Student: What chemical problem does this site on the GW domain of the Staphylococcus epidermidis bifunctional autolysin pose for a nanobody?

Tutor: Its strands and loops mix hydrophobic side chains with amides, hydroxyls and charges. A binder has to cover the greasy patches while leaving the polar groups either partnered or in water. The structures and binding effects discussed here all come from evaluating computed interfaces, and none is measured.

Student: The target sequence is: STQTVNQIAQVKANNSGIRASVYDKTAKSGTKYANRTFLINKQRTQGNNTYVLLQDGTSNTPLGWVNINDVTTQNI

The starting nanobody, numbered sequentially rather than by an antibody scheme, is: QLQLVESGGGLVQAGGSLRLSCTASGSAVRMGWFRQGPGKEREFVAYIRVKTGRTYYADSVKGRFTISRDNAKNTLYLQMNSLKSEDTAVYYCAATITSGDVKLVWGKGTRVTVSS

Predicted structure:
């Protein structure tokens, strides 16, 4: 299920990448997001994995889903 | 319609300081700063809850940047100290009008260039 959140997330240097969908078999590279901080507005559990949706805030266009283990989060 | 107008950007040497301002034309529940460096996605810098004054910072700026607000002037500030070349970016003021709203209202930005 998908939950609405209001948090910030710093992406870890050693991350497993970014997905357009939580159902994607493979992630795209997350290197350009490493050590950077983004808004997140959604959290979704899929099987044994939990993902957060990175936003840059310029519209309703998200950057993508990153595994919660690849970020440090803070409520705002 | 809420409008946000940034000012205070400019050229500064590494190690220097700069203060950005953002004047709002109406009420907001949260206000903050984002930045977009050359070739990068826009990223979070700092946020403040207007009612409580609670602040939040990206790890990369903690201890160097301070967000604050003058309620009488409806003006948001970002004091930037110990500036680094990696702080070079267009800085955008952003605001949330209602507590349940995830969509941000944006200013047009002010450019900060940190030379080494």

In what direction, if any, would the binder edit p.Tyr56Leu move binding?

Tutor: Downward, by prediction. Binder Tyr56, on the strand leaving CDR2, rests against target Gln74 and Ile76. With leucine, the complex has no reliable modelled arrangement, so there are no new contacts to explain the loss. The starting design remains the incumbent, meaning the best so far and the base for the next edit.

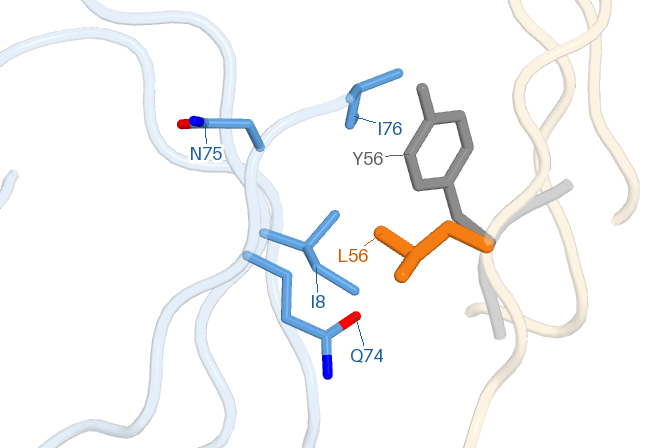
The p.Tyr56Leu site, with the old side chain gray, the new one orange, and target Ile8, Gln74, Asn75 and Ile76 blue. Only one of the repeated predictions is pictured each time, with dashes for its possible hydrogen bonds; some don't hold up in repeat predictions, and the text doesn't count them.

Student: Does p.Arg30Ser undermine what the incumbent already does well?

Tutor: No, it is predicted to keep pace. Binder Arg30, in CDR1, only grazes target Asn6, so there may be little to lose, though the serine variant's placement is uncertain. A tie leaves the incumbent in place.

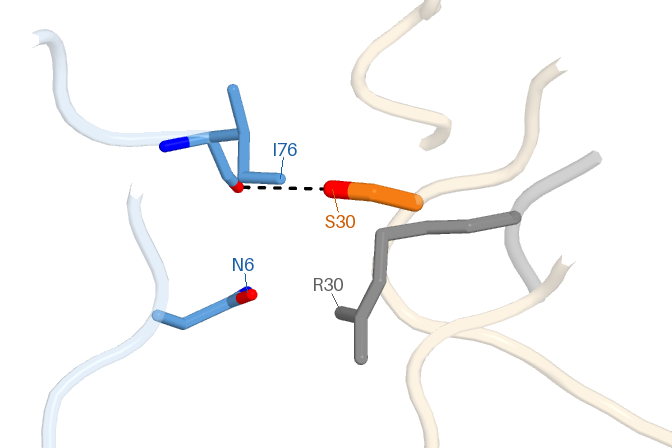
The p.Arg30Ser edit beside target Asn6 and Ile76.

Student: Is the p.Tyr56Met variant expected to keep, gain or lose binding?

Tutor: Likely to keep it. Methionine retains target Gln74 and exchanges Ile76 for Ile8. Binder Arg30 and Tyr47 gain hydrogen bonds to the target backbone, while binder Lys40 leaves target Arg36. These changes may roughly cancel, and the edit is not kept.

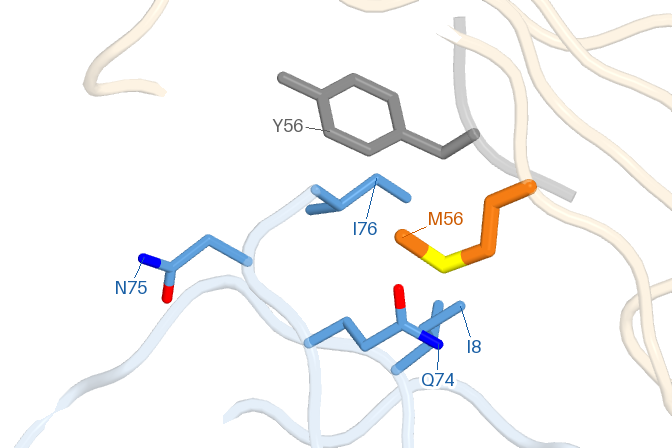
The p.Tyr56Met edit with target Ile8, Gln74, Asn75 and Ile76.

Student: Which way, if any, would p.Tyr56Ile move binding?

Tutor: Upward, in the prediction, making this the incumbent. Isoleucine only brushes target Ile8, Gln74 and Asn75, where tyrosine makes firmer contact with Gln74 and Ile76, although binder Val102 now settles against target Asn6. The local contacts do not explain the gain. Since leucine does worse and methionine ties, isoleucine's branching close to the backbone may suit this strand.

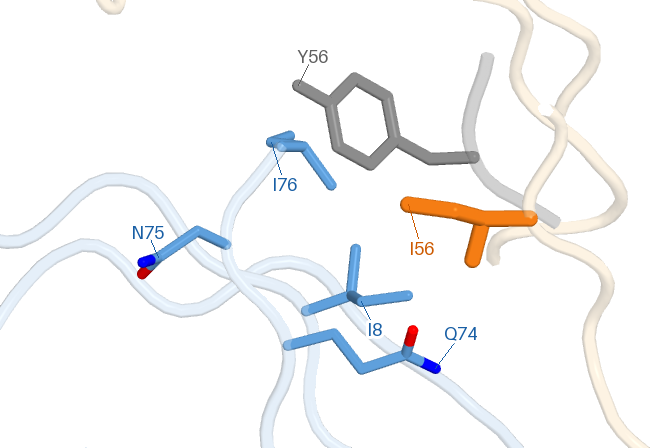
The p.Tyr56Ile edit facing target Ile8, Gln74, Asn75 and Ile76.

Student: Does p.Tyr47Ile undermine the new incumbent?

Tutor: Yes, predicted binding falls. At the start of CDR2, either side chain meets target Ile76, but with isoleucine the nanobody shifts. Despite some new contacts elsewhere, binder Glu41 loses its salt bridge to target Lys32 and its backbone hydrogen bond to target Arg36. The larger ring may help seat the binder, and Tyr47 stays.

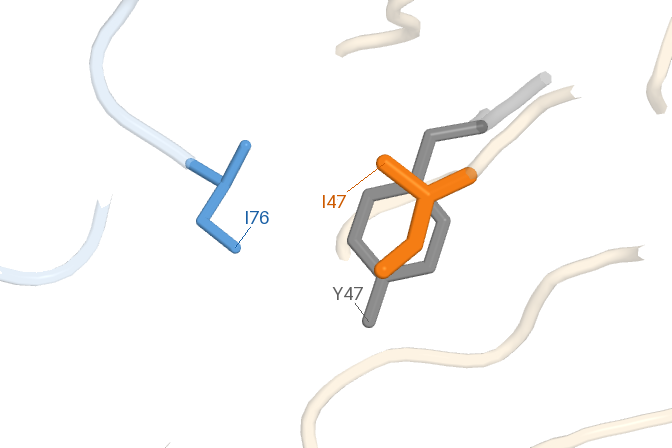
The p.Tyr47Ile edit next to target Ile76.

Student: Should p.Ile56Ser keep, gain or lose binding?

Tutor: It is likely to lose a great deal. Isoleucine's light contacts with target Ile8, Gln74 and Asn75 give way to a complex that cannot be placed with confidence. Serine is small and polar, which suggests that nonpolar bulk matters here even when it touches lightly.

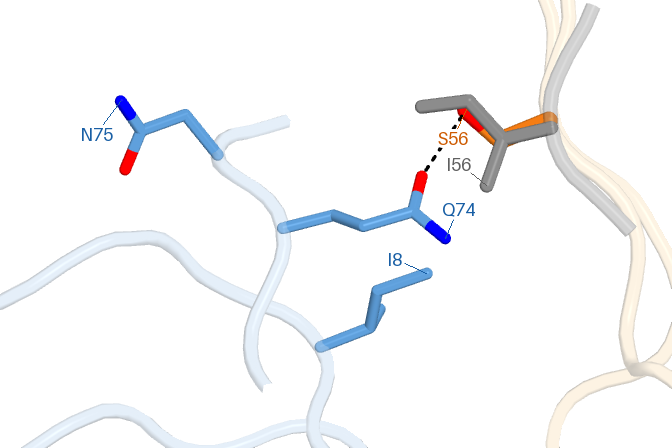
The p.Ile56Ser edit near target Ile8, Gln74 and Asn75.

Student: In what direction would p.Ser99Glu/p.Val102Ile move binding?

Tutor: In neither; predicted binding stays put. Both edits lie in CDR3. Binder position 99 has no lasting target contact before or after, while Ile102 keeps valine's contact with target Asn6 and adds Asn41. Elsewhere, binder Arg54 gains a hydrogen bond to the backbone of target Asn75, but binder Phe34 leaves target Leu39. Neither edit is kept.

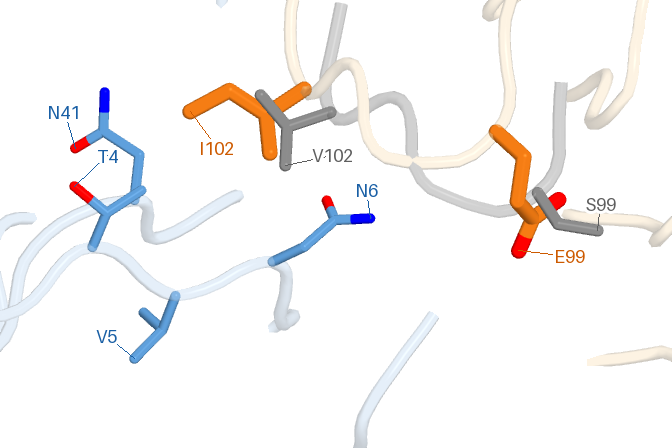
The p.Ser99Glu/p.Val102Ile edits with target Thr4, Val5, Asn6 and Asn41.

Student: Does p.Arg30Ser undermine the incumbent now that the binder carries Ile56?

Tutor: Yes, here it is predicted to. Binder Arg30 now lies against target Ile76. Serine keeps that contact and hydrogen bonds to target Asn6, but the nanobody moves, and its Glu41 loses the salt bridge to target Lys32 and the backbone bond to target Arg36. An edit tolerated in one background can be costly in another, so arginine stays.

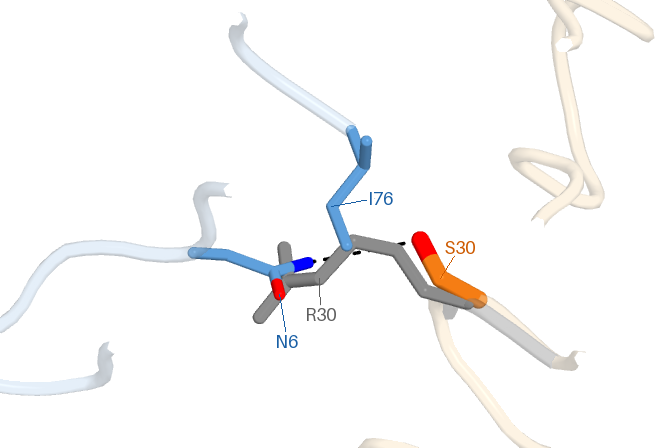
The p.Arg30Ser edit near target Asn6 and Ile76, with the old binder superimposed on the new pose.

Student: Is p.Arg30Leu/p.Gly100Tyr expected to keep, gain or lose binding?

Tutor: Likely to lose it, by a wide margin. In the incumbent, Arg30 touches target Ile76, and Gly100 in CDR3 has no consistent partner. The variant yields no trustworthy pose. Removing a charge or restricting a flexible loop could each hurt, but their effects cannot be separated.

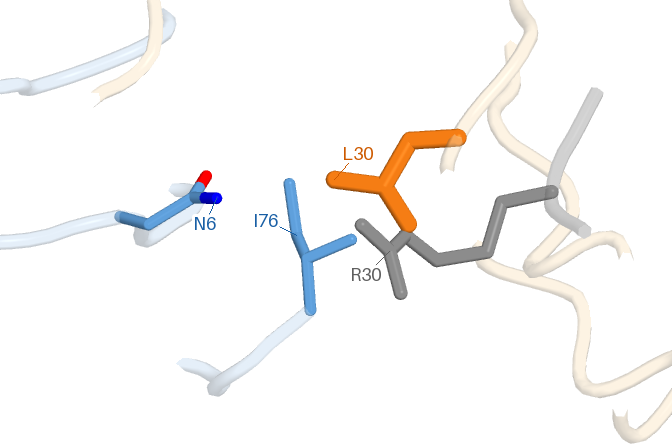
The p.Arg30Leu edit with target Asn6 and Ile76.

Student: Where, if anywhere, would p.Arg49Leu take binding?

Tutor: Probably downward, though the prediction leaves doubt. Binder Arg49 in CDR2 just reaches target Asn75 and Ile76, whereas the shorter, uncharged leucine holds no steady contact. Binder Val102 also leaves target Asn6, while binder Ala58 meets target Thr37. Arginine's reach may be useful, and it is retained.

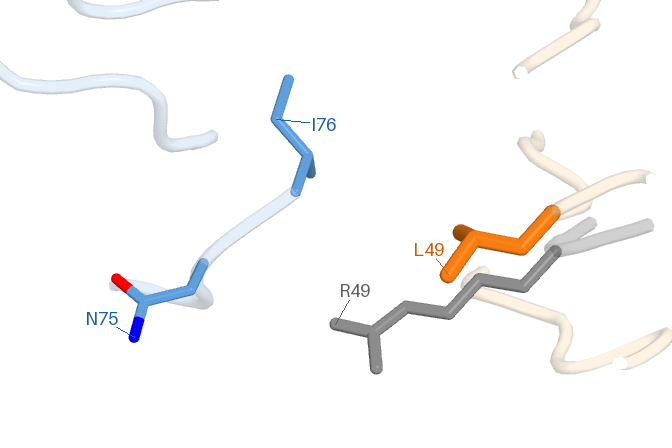
The p.Arg49Leu edit beside target Asn75 and Ile76.

Student: Does p.Leu104Met undermine what the incumbent does well?

Tutor: No, it keeps pace in the prediction. Late in CDR3, either side chain covers target Leu39, as suits two hydrophobic residues of similar size. Binder Phe34 loses its contact with that leucine, while packing appears elsewhere, including binder Phe44 against target Phe38. The incumbent keeps Leu104.

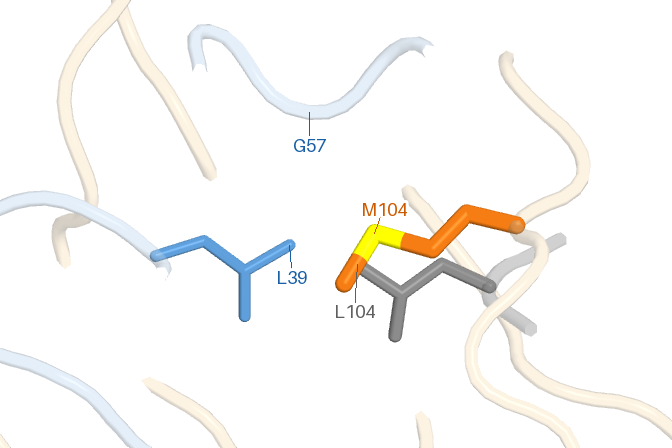
The p.Leu104Met edit by target Leu39 and Gly57.

Student: Would you expect p.Tyr47Trp to keep, gain or lose binding?

Tutor: It is likely to gain, and it joins Ile56 in the incumbent. Both rings lie against target Ile76, so no new partner accounts for the improvement. A reasonable inference is that the broader indole covers that hydrophobic side chain more fully.

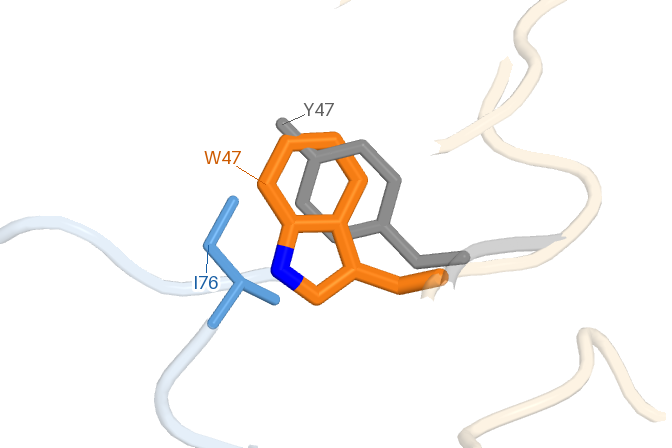
The p.Tyr47Trp edit alongside target Ile76.

Student: In what direction, if any, would p.Ile56Tyr/p.Val102Ile move binding?

Tutor: Sharply downward, as computed. Tyrosine replaces isoleucine's glancing contacts with packing against target Gln74 and Ile76. Binder Ile102 engages target Asn6 and Asn41, where valine only skims Asn6, but binder Arg30 loses target Ile76. Earlier variants cast suspicion on the tyrosine, although this pair does not isolate it. Closer contact at the edited positions evidently need not make a better design.

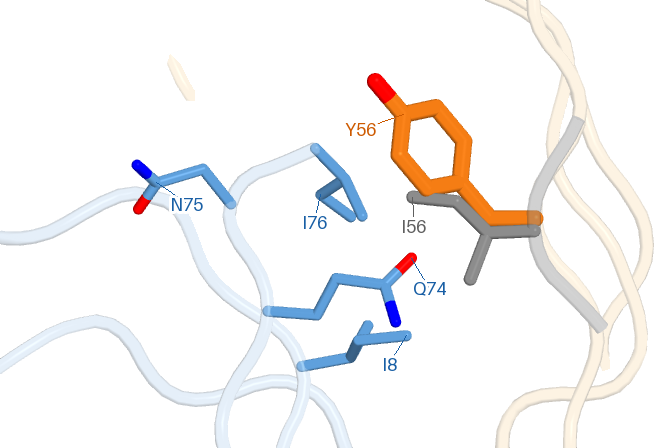
The p.Ile56Tyr edit among target Ile8, Gln74, Asn75 and Ile76.

Student: Does p.Thr96Arg/p.Lys103Asn undermine the incumbent's strengths?

Tutor: No, it is predicted to build on them, and both CDR3 edits are carried forward. Neither original residue has a stable target contact. Binder Arg96 now lies along target Asn6 and hydrogen bonds to the backbone of target Ile76, while binder Asn103 remains unengaged. Binder Arg30 gives up its own bond to that backbone, and binder Asp59 stops packing against target Gln10. A long hydrogen bond donor plausibly suits this end of the target chain, but neither edit is tested alone.

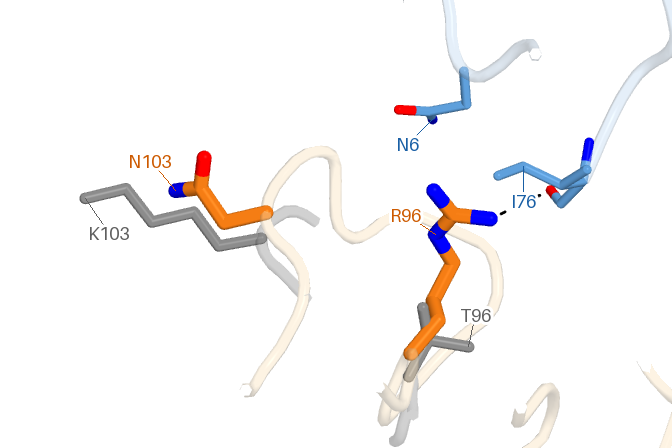
The p.Thr96Arg/p.Lys103Asn edits with target Asn6 and Ile76.

Student: Is p.Trp47Phe expected to keep, gain or lose binding?

Tutor: Likely to lose it heavily. Phenylalanine still meets target Ile76, but binder Arg96 loses its hold on target Asn6 and Ile76, and binder Phe34 parts from target Leu39. Added packing around target Arg36 does not appear to compensate. An aromatic ring alone seems insufficient, and tryptophan's size may support the neighboring contacts.

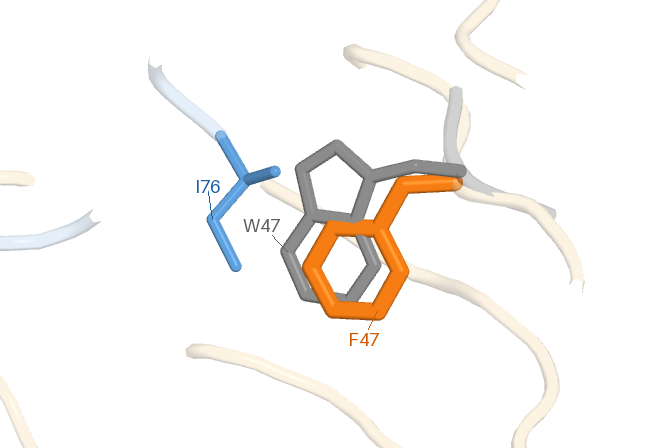
The p.Trp47Phe edit beside target Ile76.

Student: Which way would p.Arg30Ile/p.Ile56Tyr move binding, if at all?

Tutor: Far downward, by prediction. The incumbent's Arg30 rests on target Ile76, and its Ile56 skims target Ile8 and Gln74 through Ile76. No dependable pose emerges for the variant, so contacts cannot assign blame. Both pairs that restore binder Tyr56 fare badly, which is suggestive without being proof.

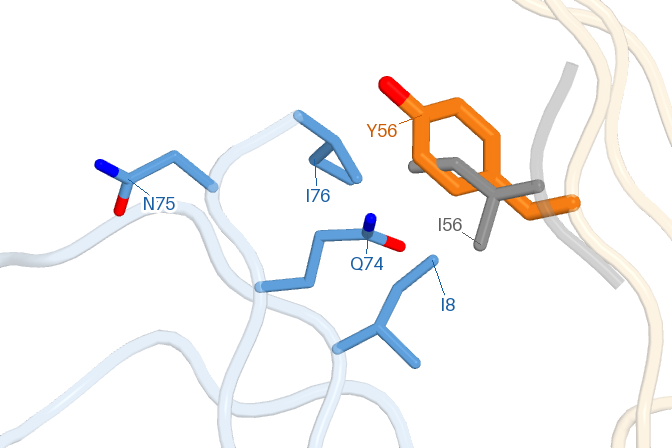
The p.Ile56Tyr edit of this pair, with target Ile8, Gln74, Asn75 and Ile76.

Student: Does p.Trp47Ile undermine the incumbent?

Tutor: Yes, it weakens predicted binding. Isoleucine keeps the contact with target Ile76, and the hydrogen bond to that residue's backbone passes from binder Arg96 to Arg30. However, binder Phe34 and Leu104 both come away from target Leu39. Again, a smaller residue here seems to unsettle other parts of the interface.

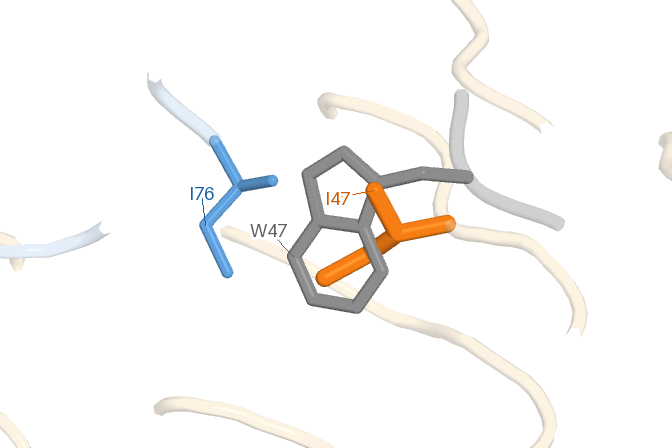
The p.Trp47Ile edit near target Ile76.

Student: Should the p.Trp47Glu variant keep, gain or lose binding?

Tutor: It is likely to lose binding. Glutamate scarcely reaches target Ile76, and a carboxylate is presumably a poor substitute for indole against a hydrocarbon side chain. Despite some gains elsewhere, binder Arg42, Asp59 and Arg96 lose contacts with target Asp56, Gln10 and Asn6, respectively. Tryptophan stays.

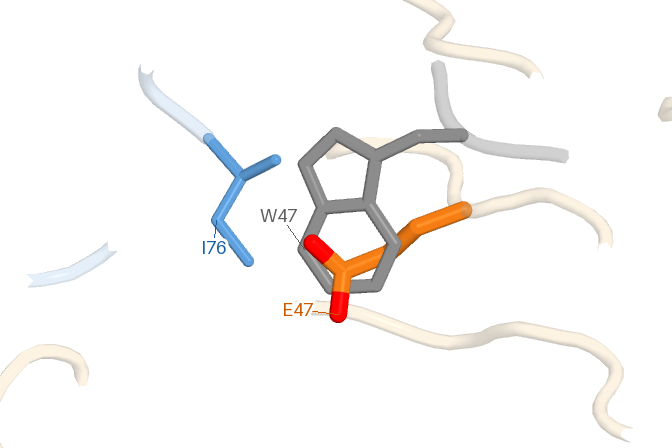
The p.Trp47Glu edit facing target Ile76.

Student: In what direction, if any, would p.Val102Asn move binding?

Tutor: No direction; it is predicted to stay put. Binder Val102 now sits against target Thr4, and asparagine preserves that contact while adding a hydrogen bond to target Asn6. The bond may only repay the cost of taking an amide out of water. The incumbent is unchanged.

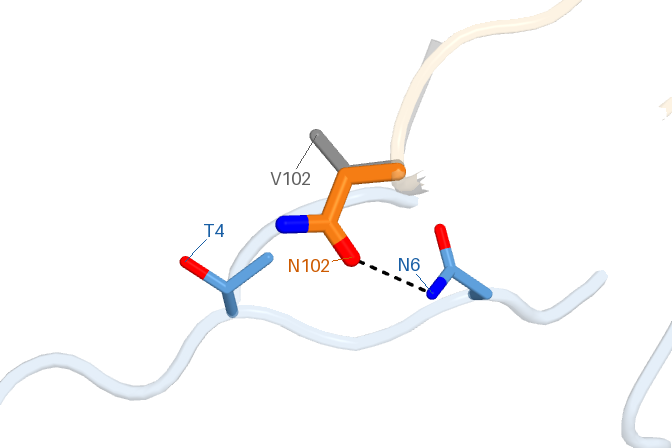
The p.Val102Asn edit with target Thr4 and Asn6.

Student: Which design is best overall?

Tutor: The one carrying p.Tyr47Trp/p.Tyr56Ile/p.Thr96Arg/p.Lys103Asn. It is predicted to bind far better than the start, with moderate confidence in the modelled interface. Its sequence is: QLQLVESGGGLVQAGGSLRLSCTASGSAVRMGWFRQGPGKEREFVAWIRVKTGRTIYADSVKGRFTISRDNAKNTLYLQMNSLKSEDTAVYYCAARITSGDVNLVWGKGTRVTVSS

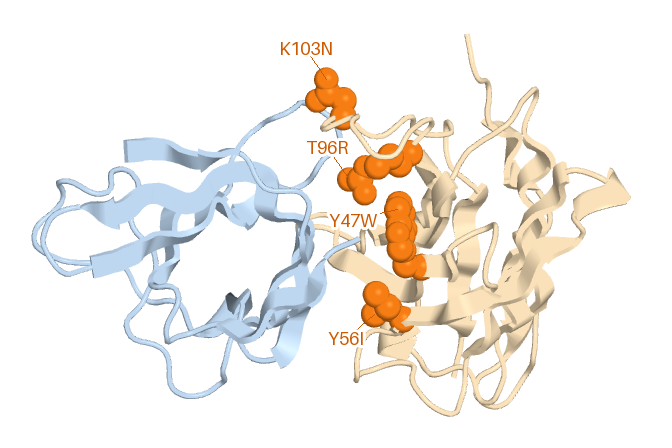
The whole final complex, with the target pale blue, the binder pale orange and the side chains that differ from the start as orange spheres.

Student: So what does this target want from a binder?

Tutor: The predictions favor surrounding target Ile76 with a broad tryptophan ring at binder position 47 and arginines at 30 and 96, the latter assessed only together with binder Asn103. At binder position 56 they favor isoleucine, despite its light touch. Target Leu39 accepts leucine or methionine at binder position 104, and binder position 102 tolerates valine or asparagine.

Unedited residues carry the rest of the modelled interface, so their alternatives are untested. Binder Glu41 and Glu43 offer negative charge to the patch formed by target Lys32 and Arg36. Binder Phe44 covers target Ile8 and pairs backbones with target Thr37, while binder Phe34 meets target Leu39. Binder Arg42 lies against target Asp56 and Thr58, and binder Asp59 and Trp106 hydrogen bond to target Gln10 and the Gly57 backbone, respectively.

On the binder, the predictions argue against smaller or charged residues at 47, against serine, leucine or tyrosine at 56, and against replacing Arg30 or, probably, Arg49. They also disfavor gaining a local contact when the nanobody shifts and loses its salt bridge to target Lys32.